Substitutions in a minibinder against an Azospirillum DUF3489 domain-containing protein

Target sequence: MPVYLIHDDTVTAHTTTRGLPADALLIRSEEELAASGLSLPRLTALWNALPGVLSKRFKTRASAVHGLWTGLQKLEPTPPPADDSTPAISKQAQVIVLLRREQGASLDEIVAATGWQKHTVRGAISGALRKRLGLTIESIRTDAGRVYRIVDAG

Starting binder, 93 residues: GNFYDFNIFEEFFEELAEKAEKDSPKEFKKFFVKNIEKLVKFFPDKEEAKEFFEDMKDDFKKEFKGSKNSKLADKLFEEVLKSEGFDFDYLLQ

The two are predicted to dock like this:
């Protein structure tokens, strides 16, 4: 199980405590987080500093502890492939294949391939592909909808 | 890659739906405004952002019609769609 390091105003997930700062607060459970002495404002700030979370305000310390702990469970220190097996092609990987075609892909094609709602597709392109993976994706609005394409360097 | 980071938009949609049922209009509006400004920054331009929020409005209306704050949600999405600068502090008055 991961150990969560709270240091300064950030929190990170680790599989080992080796090499971590001696003055760092290490959290292994919701009970440890509750017992940590962190204030409601500090817990709220740590939540809002998590990558990919929505901004929230917690009304009680107990709700902030539970909220932050829940958010920490979504952090993955290592997102490994499936053990011993060839990984199944994810829907994200399928979207990337579509976007690498010379003509790219329309929103409707990506919806058909993934089964996702339209807003989910648009969000995946902007959040996961552009921001997180750093892919350069151009888009052009057409009468039939927006068409997306990955632009290679070359 | 981490699938968790990819889902901020779905988390917003799900949280908005829950709050549409449970929150006071004042708290619902605060949640909406604070997170919309953050989400807009994921898009390269105003047009892509508005297309996203138009689709989200349509999906939300279809799925959560009749909730406590559903009419407020529709009005707030409309404010996003007509926005020039994506500054929504006036909605918190």
């Amino acid at each position: 199980m991961p150990v969560y390091l709270i240091h300064d105003d950030t929190v990170t997930a680790h599989t080992t405590t080796r090499g971590l700062p001696a003055d760092a607060l290490l959290i292994r459970s919701e009970e440890e987080l509750a017992a940590s002495g962190l204030s409601l404002p500090r817990l709220t700030a740590l939540w809002n500093a998590l990558p990919g979370v929505l901004s929230k305000r917690f009304k009680t310390r107990a709700s902030a502890v539970h909220g932050l702990w829940t958010g920490l469970q979504k952090l993955e220190p290592t997102p490994p492939p499936a053990d011993d097996s060839t990984p199944a092609i994810s829907k994200q990987a399928q979207v990337i294949v579509l976007l690498r075609r010379e003509q790219g892909a329309s929103l409707d094609e990506i919806v058909a391939a993934t089964g996702w709602q339209k807003h989910t597709v648009r969000g995946a392109i902007s959040g996961a592909l552009r921001k997180r993976l750093g892919l350069t994706i151009e888009s052009i609005r057409t009468d039939a909808g927006r068409v997306y394409r990955i632009v290679d360097a070359g | 890659g981490n699938f968790y980071d990819f889902n901020i938009f779905e988390e917003f949609f799900e949280e908005l739906a829950e709050k549409a049922e449970k929150d006071s209009p004042k708290e619902f509006k605060k949640f909406f405004v604070k997170n919309i400004e953050k989400l807009v920054k994921f898009f390269p331009d105003k047009e892509e952002a508005k297309e996203f929020f138009e689709d989200m409005k349509d999906d939300f209306k279809k799925e959560f019609k009749g909730s406590k704050n559903s009419k407020l949600a529709d009005k707030l999405f409309e404010e996003v769609l007509k926005s020039e600068g994506f500054d929504f502090d006036y909605l918190l008055q």

The site centred on the target's Trp116 to Arg132, a largely helical stretch rich in positive charge, with Arg141 and Arg146 on nearby strands. The binder faced it mainly with three helices. Nothing was measured: all structures and outcomes came from computational prediction. Substituted residues below are the binder's, and their contact partners are the target's.

The first candidate combined Glu47 to Gly and Glu51 to Leu in helix 3. Both glutamates had formed salt bridges with Arg141 and Arg146, and Glu51 also with Arg122. Set against the starting design, the variant was predicted to be a far weaker binder. It could not be placed reliably, probably because the arginines lost their counter-charges, though glycine may also have loosened the helix.

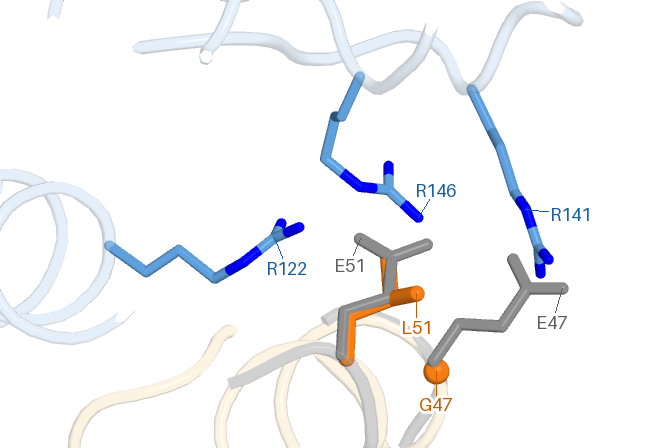
Glu47 to Gly and Glu51 to Leu overlaid on the earlier pose by Arg122, Arg141 and Arg146, with old side chains gray, new ones orange and target residues blue. These views use one predicted model apiece and draw its polar contacts as dashes; the text goes by what most predictions agree on, which may be fewer bonds.

Next came Glu10 to Gln and Phe13 to Tyr in helix 1. Glu10 had hydrogen-bonded to His119 and Thr120, and Phe13 had rested against His119. The modelled complex was more stable, and this became the working design. Tyr13 stayed against His119, Gln10 only grazed Thr120, and binder Glu48 lost its salt bridge to Arg146, so the contacts did not explain the gain.

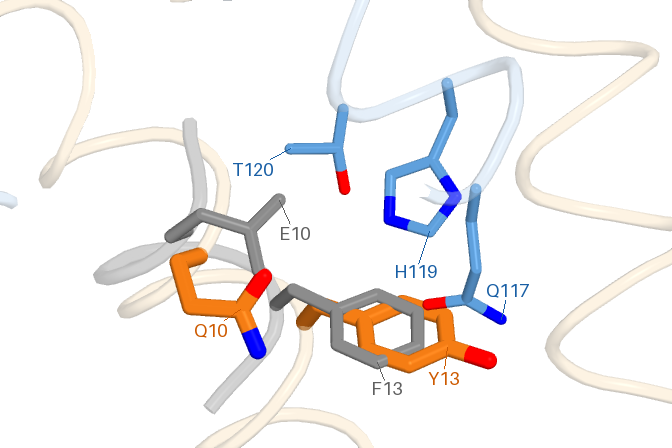
Glu10 to Gln and Phe13 to Tyr near Gln117, His119 and Thr120.

Glu11 to Gln, Glu48 to Arg and Glu63 to Arg followed. Glu11 had touched Leu54 and paired with Lys74, Glu48 had bonded to Arg130 and Ser139, and Glu63 to Gln117. Predicted affinity fell sharply, and no dependable pose emerged. Replacing acids with arginines against a positive surface probably caused repulsion.

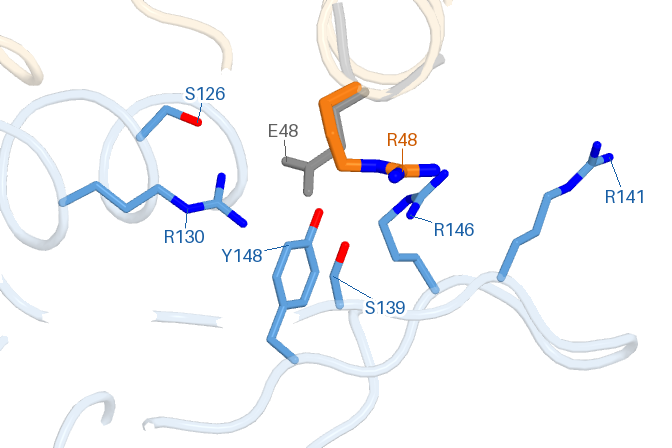
Glu48 to Arg overlaid on the earlier pose near Arg130, Ser139 and Arg146.

Another candidate paired Phe12 to Tyr with Phe42 to Met. Phe12 had lain against Leu54, and Phe42, in helix 2, against Gly127 and Lys131. In computed binding the advantage went to the variant, and both substitutions were carried forward. Tyr12 kept Leu54, Met42 kept only Lys131, and binder Gln10 gained a hydrogen bond to Thr120. That bond may have helped, but neither substitution could be credited alone.

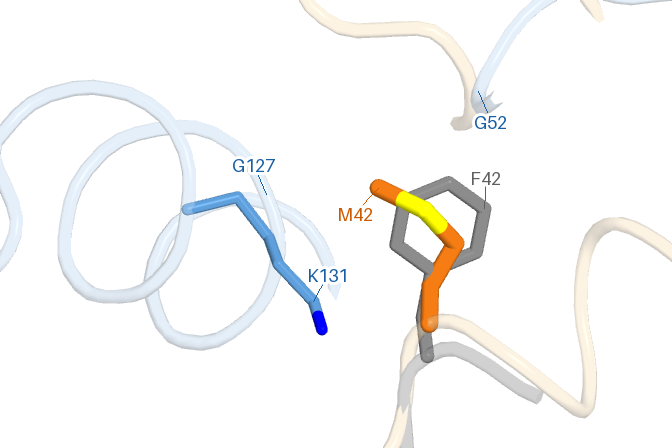
Phe42 to Met beside Gly127 and Lys131.

Asp5 to Pro, Phe9 to Leu and Asp55 to Phe were tried together. Asp5 had brushed Gln92 and Arg132, Phe9 had covered Gly123, and Asp55 had touched Lys118 and His119 while pairing with Arg122. The predicted outcome for target engagement was a large loss, with the pose uncertain. Removing a salt bridge could account for it, as could poorer coverage of the small Gly123.

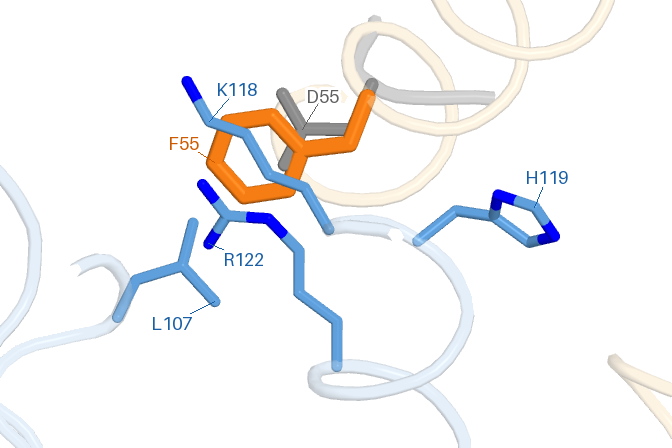
Asp55 to Phe overlaid on the earlier pose near Lys118, His119 and Arg122.

Glu51 to Lys was then combined with Asp59 to Glu. Glu51 had bridged Arg122 and Arg146, while Asp59 had touched Gln117 and hydrogen-bonded to His119. This variant was expected to bind far more weakly than the working design and had no trustworthy placement. Charge reversal among arginines seemed a likelier cause than lengthening an acid.

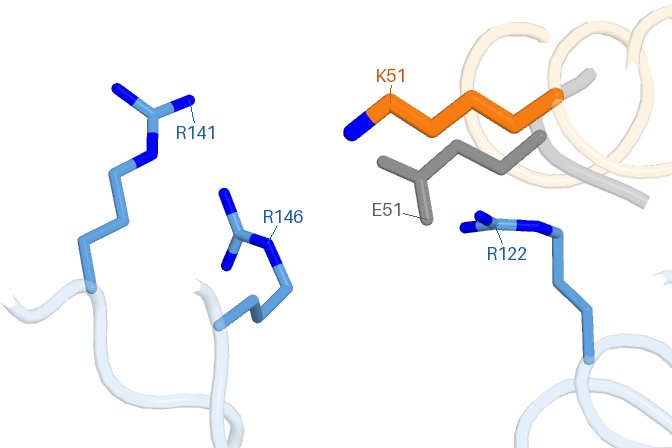
Glu51 to Lys among Arg122, Arg141 and Arg146.

Phe3 to Tyr, in the opening loop, and Glu18 to Asp, in helix 1, changed residues with no persistent target contact. The computed complex was about equally stable, and neither was kept. Tyr3 reached Ser90 and Asp18 made no lasting contact, consistent with conservative changes outside the main interface mattering little.

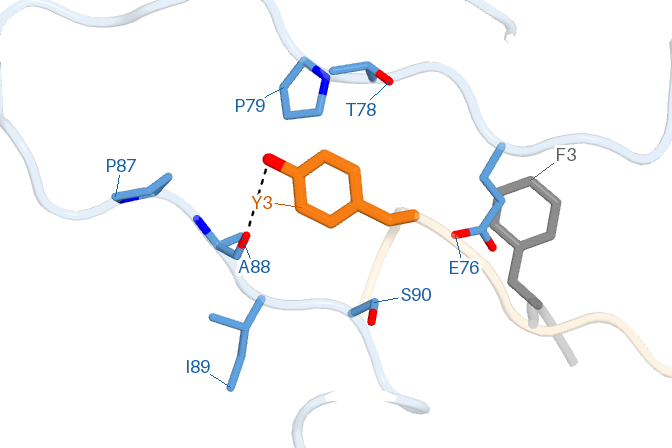
Phe3 to Tyr near Ile89 and Ser90, with the old binder overlaid on the new pose.

Tyr13 to His and Glu51 to Asn altered the ring against His119 and the acid between Arg122 and Arg146. Modelled affinity dropped steeply, leaving no credible pose. Asparagine is polar but uncharged, so polarity alone seemed insufficient at position 51, although the smaller ring at 13 may have contributed.

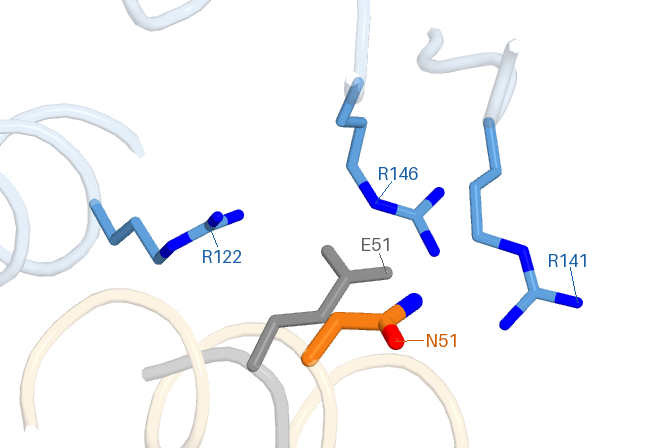
Glu51 to Asn overlaid on the earlier pose by Arg122, Arg141 and Arg146.

The next candidate carried Asn7 to Lys, Phe43 to Tyr and Asp59 to Ala. Asn7 had no regular partner, Phe43 had sat against Ser126 from a loop, and Asp59 had bonded to His119. Predicted binding strongly favored the working design, and the variant's position was unresolved. Alanine cannot make the His119 side-chain bond, but the added charge or a crowded hydroxyl could also have mattered.

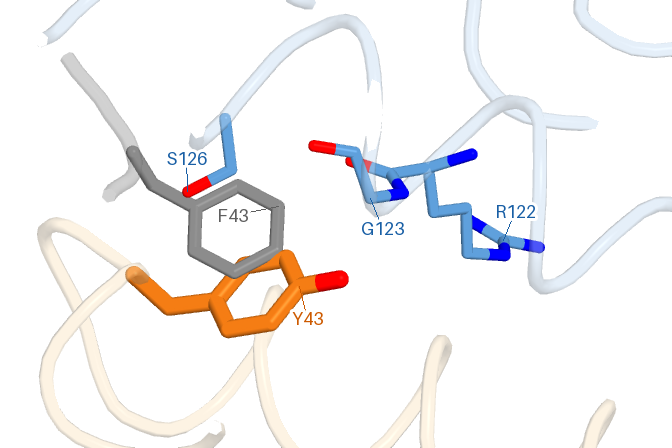
Phe43 to Tyr beside Arg122, Gly123 and Ser126.

Phe3 to Tyr returned alongside Glu14 to Tyr and Met42 to Tyr. Only Met42 had held a steady contact, with Lys131. Computed engagement improved, and all three entered the working design. Tyr14 lay against Pro41, Thr44 and Arg57 and hydrogen-bonded to Gln117, Tyr42 covered Gly127 and Lys131, and Tyr3 had no stable partner. The pose shifted, with helix 1 leaving the target's Gly52, Val53 and Lys74 and reaching its Asp9 and Ala45. Tyr14, offering both a broad ring and a hydroxyl, was the most plausible contributor, though it was not tested alone.

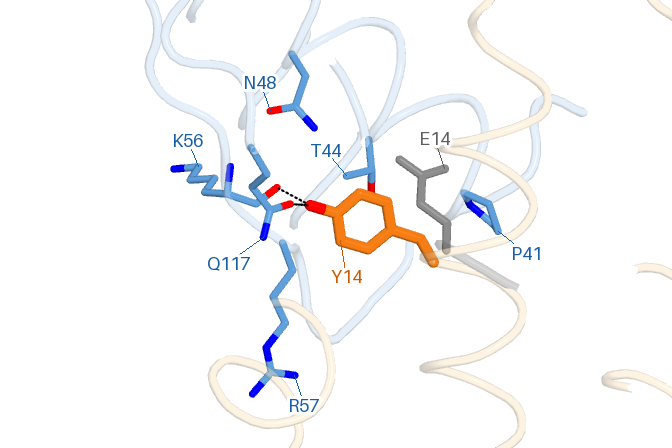
Glu14 to Tyr near Pro41, Thr44, Arg57 and Gln117, with the old binder overlaid on the new pose.

Lys41 to Arg was paired with Glu51 to Lys. Binder Lys41 had no lasting contact, whereas Glu51 had bridged Arg122, Arg141 and Arg146. The variant was modelled as a much weaker binder. In a shifted pose, Arg41 made a backbone hydrogen bond with Lys131, and Lys51 touched Arg122 without any salt bridge. Binder Glu47 also lost Arg146, and Glu48 lost Ser139, suggesting that charge reversal disturbed the surrounding network.

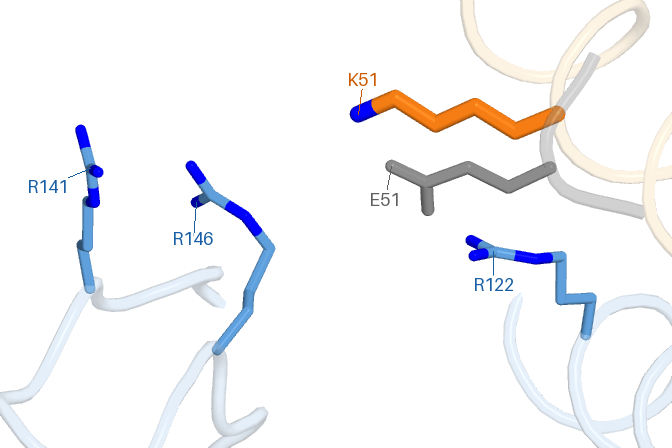
Glu51 to Lys facing Arg122, Arg141 and Arg146.

Glu48 to Arg, Met56 to Arg and Phe64 to Ile all lay in helix 3. Glu48 had bonded to Arg130 and Ser139, Met56 had touched His119, and Phe64 had touched Arg57. The predicted complex was far less stable, with no well-defined arrangement. As before with Arg48, added positive charge probably conflicted with the target's arginines.

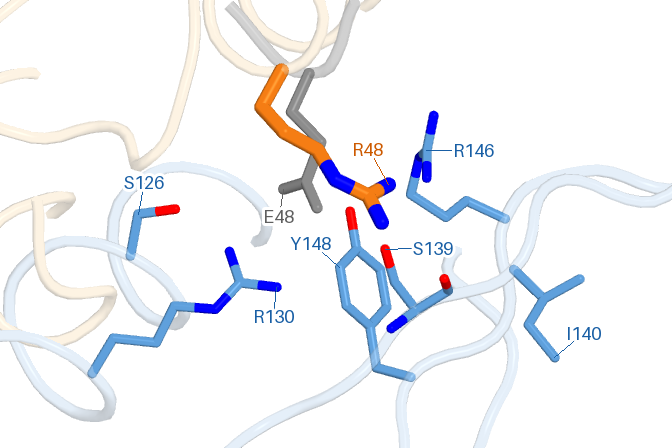
Glu48 to Arg overlaid on the earlier pose beside Arg130, Ser139 and Arg146.

Tyr13 to Phe came with Phe64 to Ser. Tyr13 had touched His119 and hydrogen-bonded to Gln117, and Phe64 had leaned on Arg57. Expected affinity held roughly steady, and the working design stayed. Phe13 touched both partners without the bond, and Ser64 lost contact. Binder Glu63 traded its Gln117 bond for a salt bridge to Arg57, which binder Ala17 also reached. The hydroxyl at 13 and the ring at 64 thus appeared dispensable, perhaps through compensation.

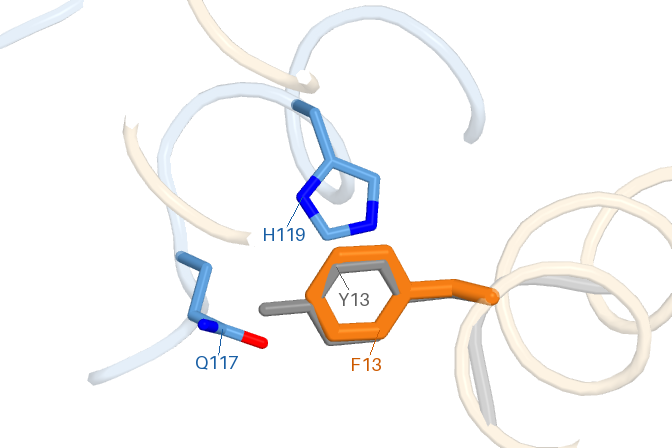
Tyr13 to Phe beside Gln117 and His119.

Gln10 to Glu, Tyr13 to Phe and Tyr42 to Phe restored starting residues. Gln10 had touched Ala45 and bonded to Thr120, Tyr13 had engaged Gln117 and His119, and Tyr42 had covered Gly127 and Lys131. In modelled binding the advantage lay with the working design. Glu10 bonded to His119 and Thr120, Phe13 kept only His119, and Phe42 kept its partners. The pose shifted, however, and helix 1 lost contacts with the target's Asp9 and Pro41, which may explain the decline.

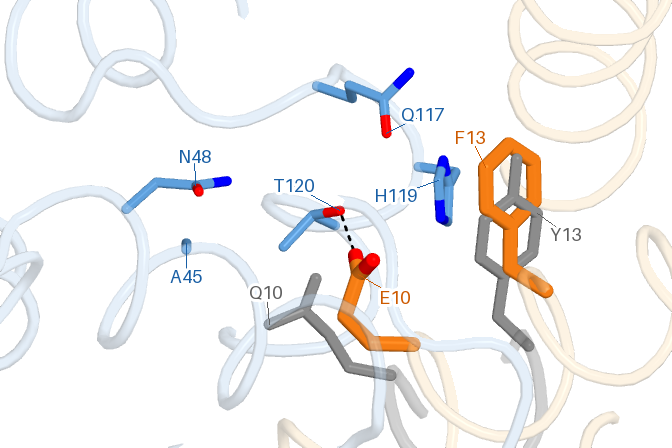
Gln10 to Glu and Tyr13 to Phe near Ala45, Gln117, His119 and Thr120.

Tyr14 to Leu, Asp59 to Leu and Phe64 to Glu were applied together. Tyr14 had spanned Pro41, Thr44, Arg57 and Gln117, Asp59 had bonded to His119, and Phe64 had met Arg57. Predicted engagement suffered a large loss. The binder adopted a different pose, with Leu14 and Glu64 making no steady contact and Leu59 just skimming His119. Leucine's lack of hydrogen-bonding groups may have mattered at either position.

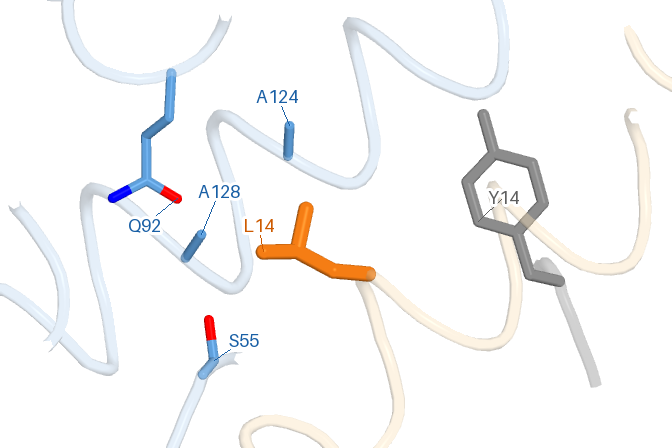
Tyr14 to Leu with the target's Ser55, Gln92, Ala124 and Ala128, the old binder overlaid on the new pose.

Tyr13 to Phe, Tyr14 to Glu and Tyr42 to Phe replaced the tyrosines at His119 and Gln117, the Pro41 patch, and Gly127 and Lys131, respectively. The variant was computed to bind far more weakly. Phe13 kept His119 and Phe42 its partners, but Glu14 found none, and the shifted helix 1 lost the target's Asp9 and Ala45. The drop exceeded that of the earlier candidate sharing both phenylalanines, pointing toward Tyr14.

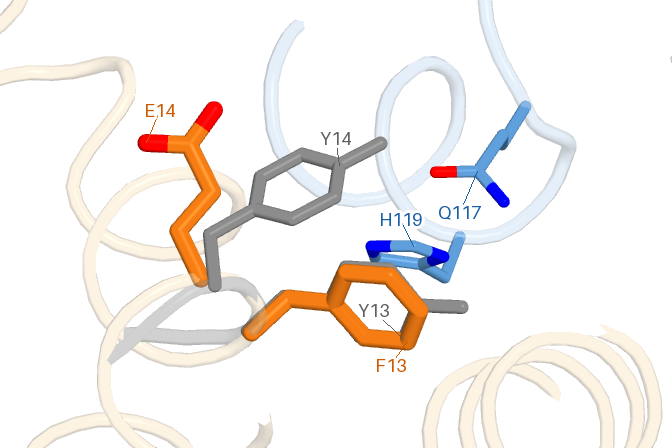
Tyr14 to Glu and Tyr13 to Phe with Gln117 and His119, the old binder overlaid on the new pose.

The best design overall came from the tenth candidate: GNYYDFNIFQEYYYELAEKAEKDSPKEFKKFFVKNIEKLVKYFPDKEEAKEFFEDMKDDFKKEFKGSKNSKLADKLFEEVLKSEGFDFDYLLQ

It differed from the start by Gln10 and tyrosines at 3, 12, 13, 14 and 42. It was predicted to bind far better than the start, with a confidently modelled interface.

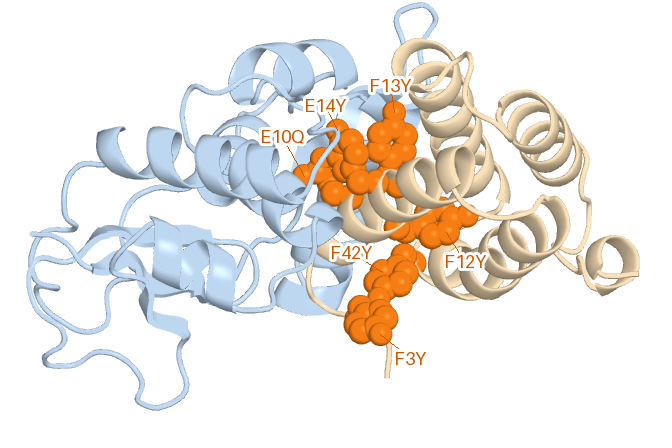
The final complex, with the target pale blue, the binder pale orange and side chains differing from the start as orange spheres.

The predictions favored acids at binder positions 47, 48, 51 and 55, facing the target's Arg122, Arg130, Arg141 and Arg146, and aspartate at 59 for His119. Support was strongest for Glu51, since every candidate replacing it fared far worse. They also favored tyrosine at 14 against Pro41, Thr44, Arg57 and Gln117, tyrosine or phenylalanine at 13 against His119, and, less certainly, glutamine at 10 by Thr120 and tyrosine at 42 over Gly127 and Lys131. Positions 3, 18 and 64 appeared more forgiving. The changes to avoid were neutralizing or reversing the helix 3 acids and removing Tyr14, although every inference rested on substitutions made in groups.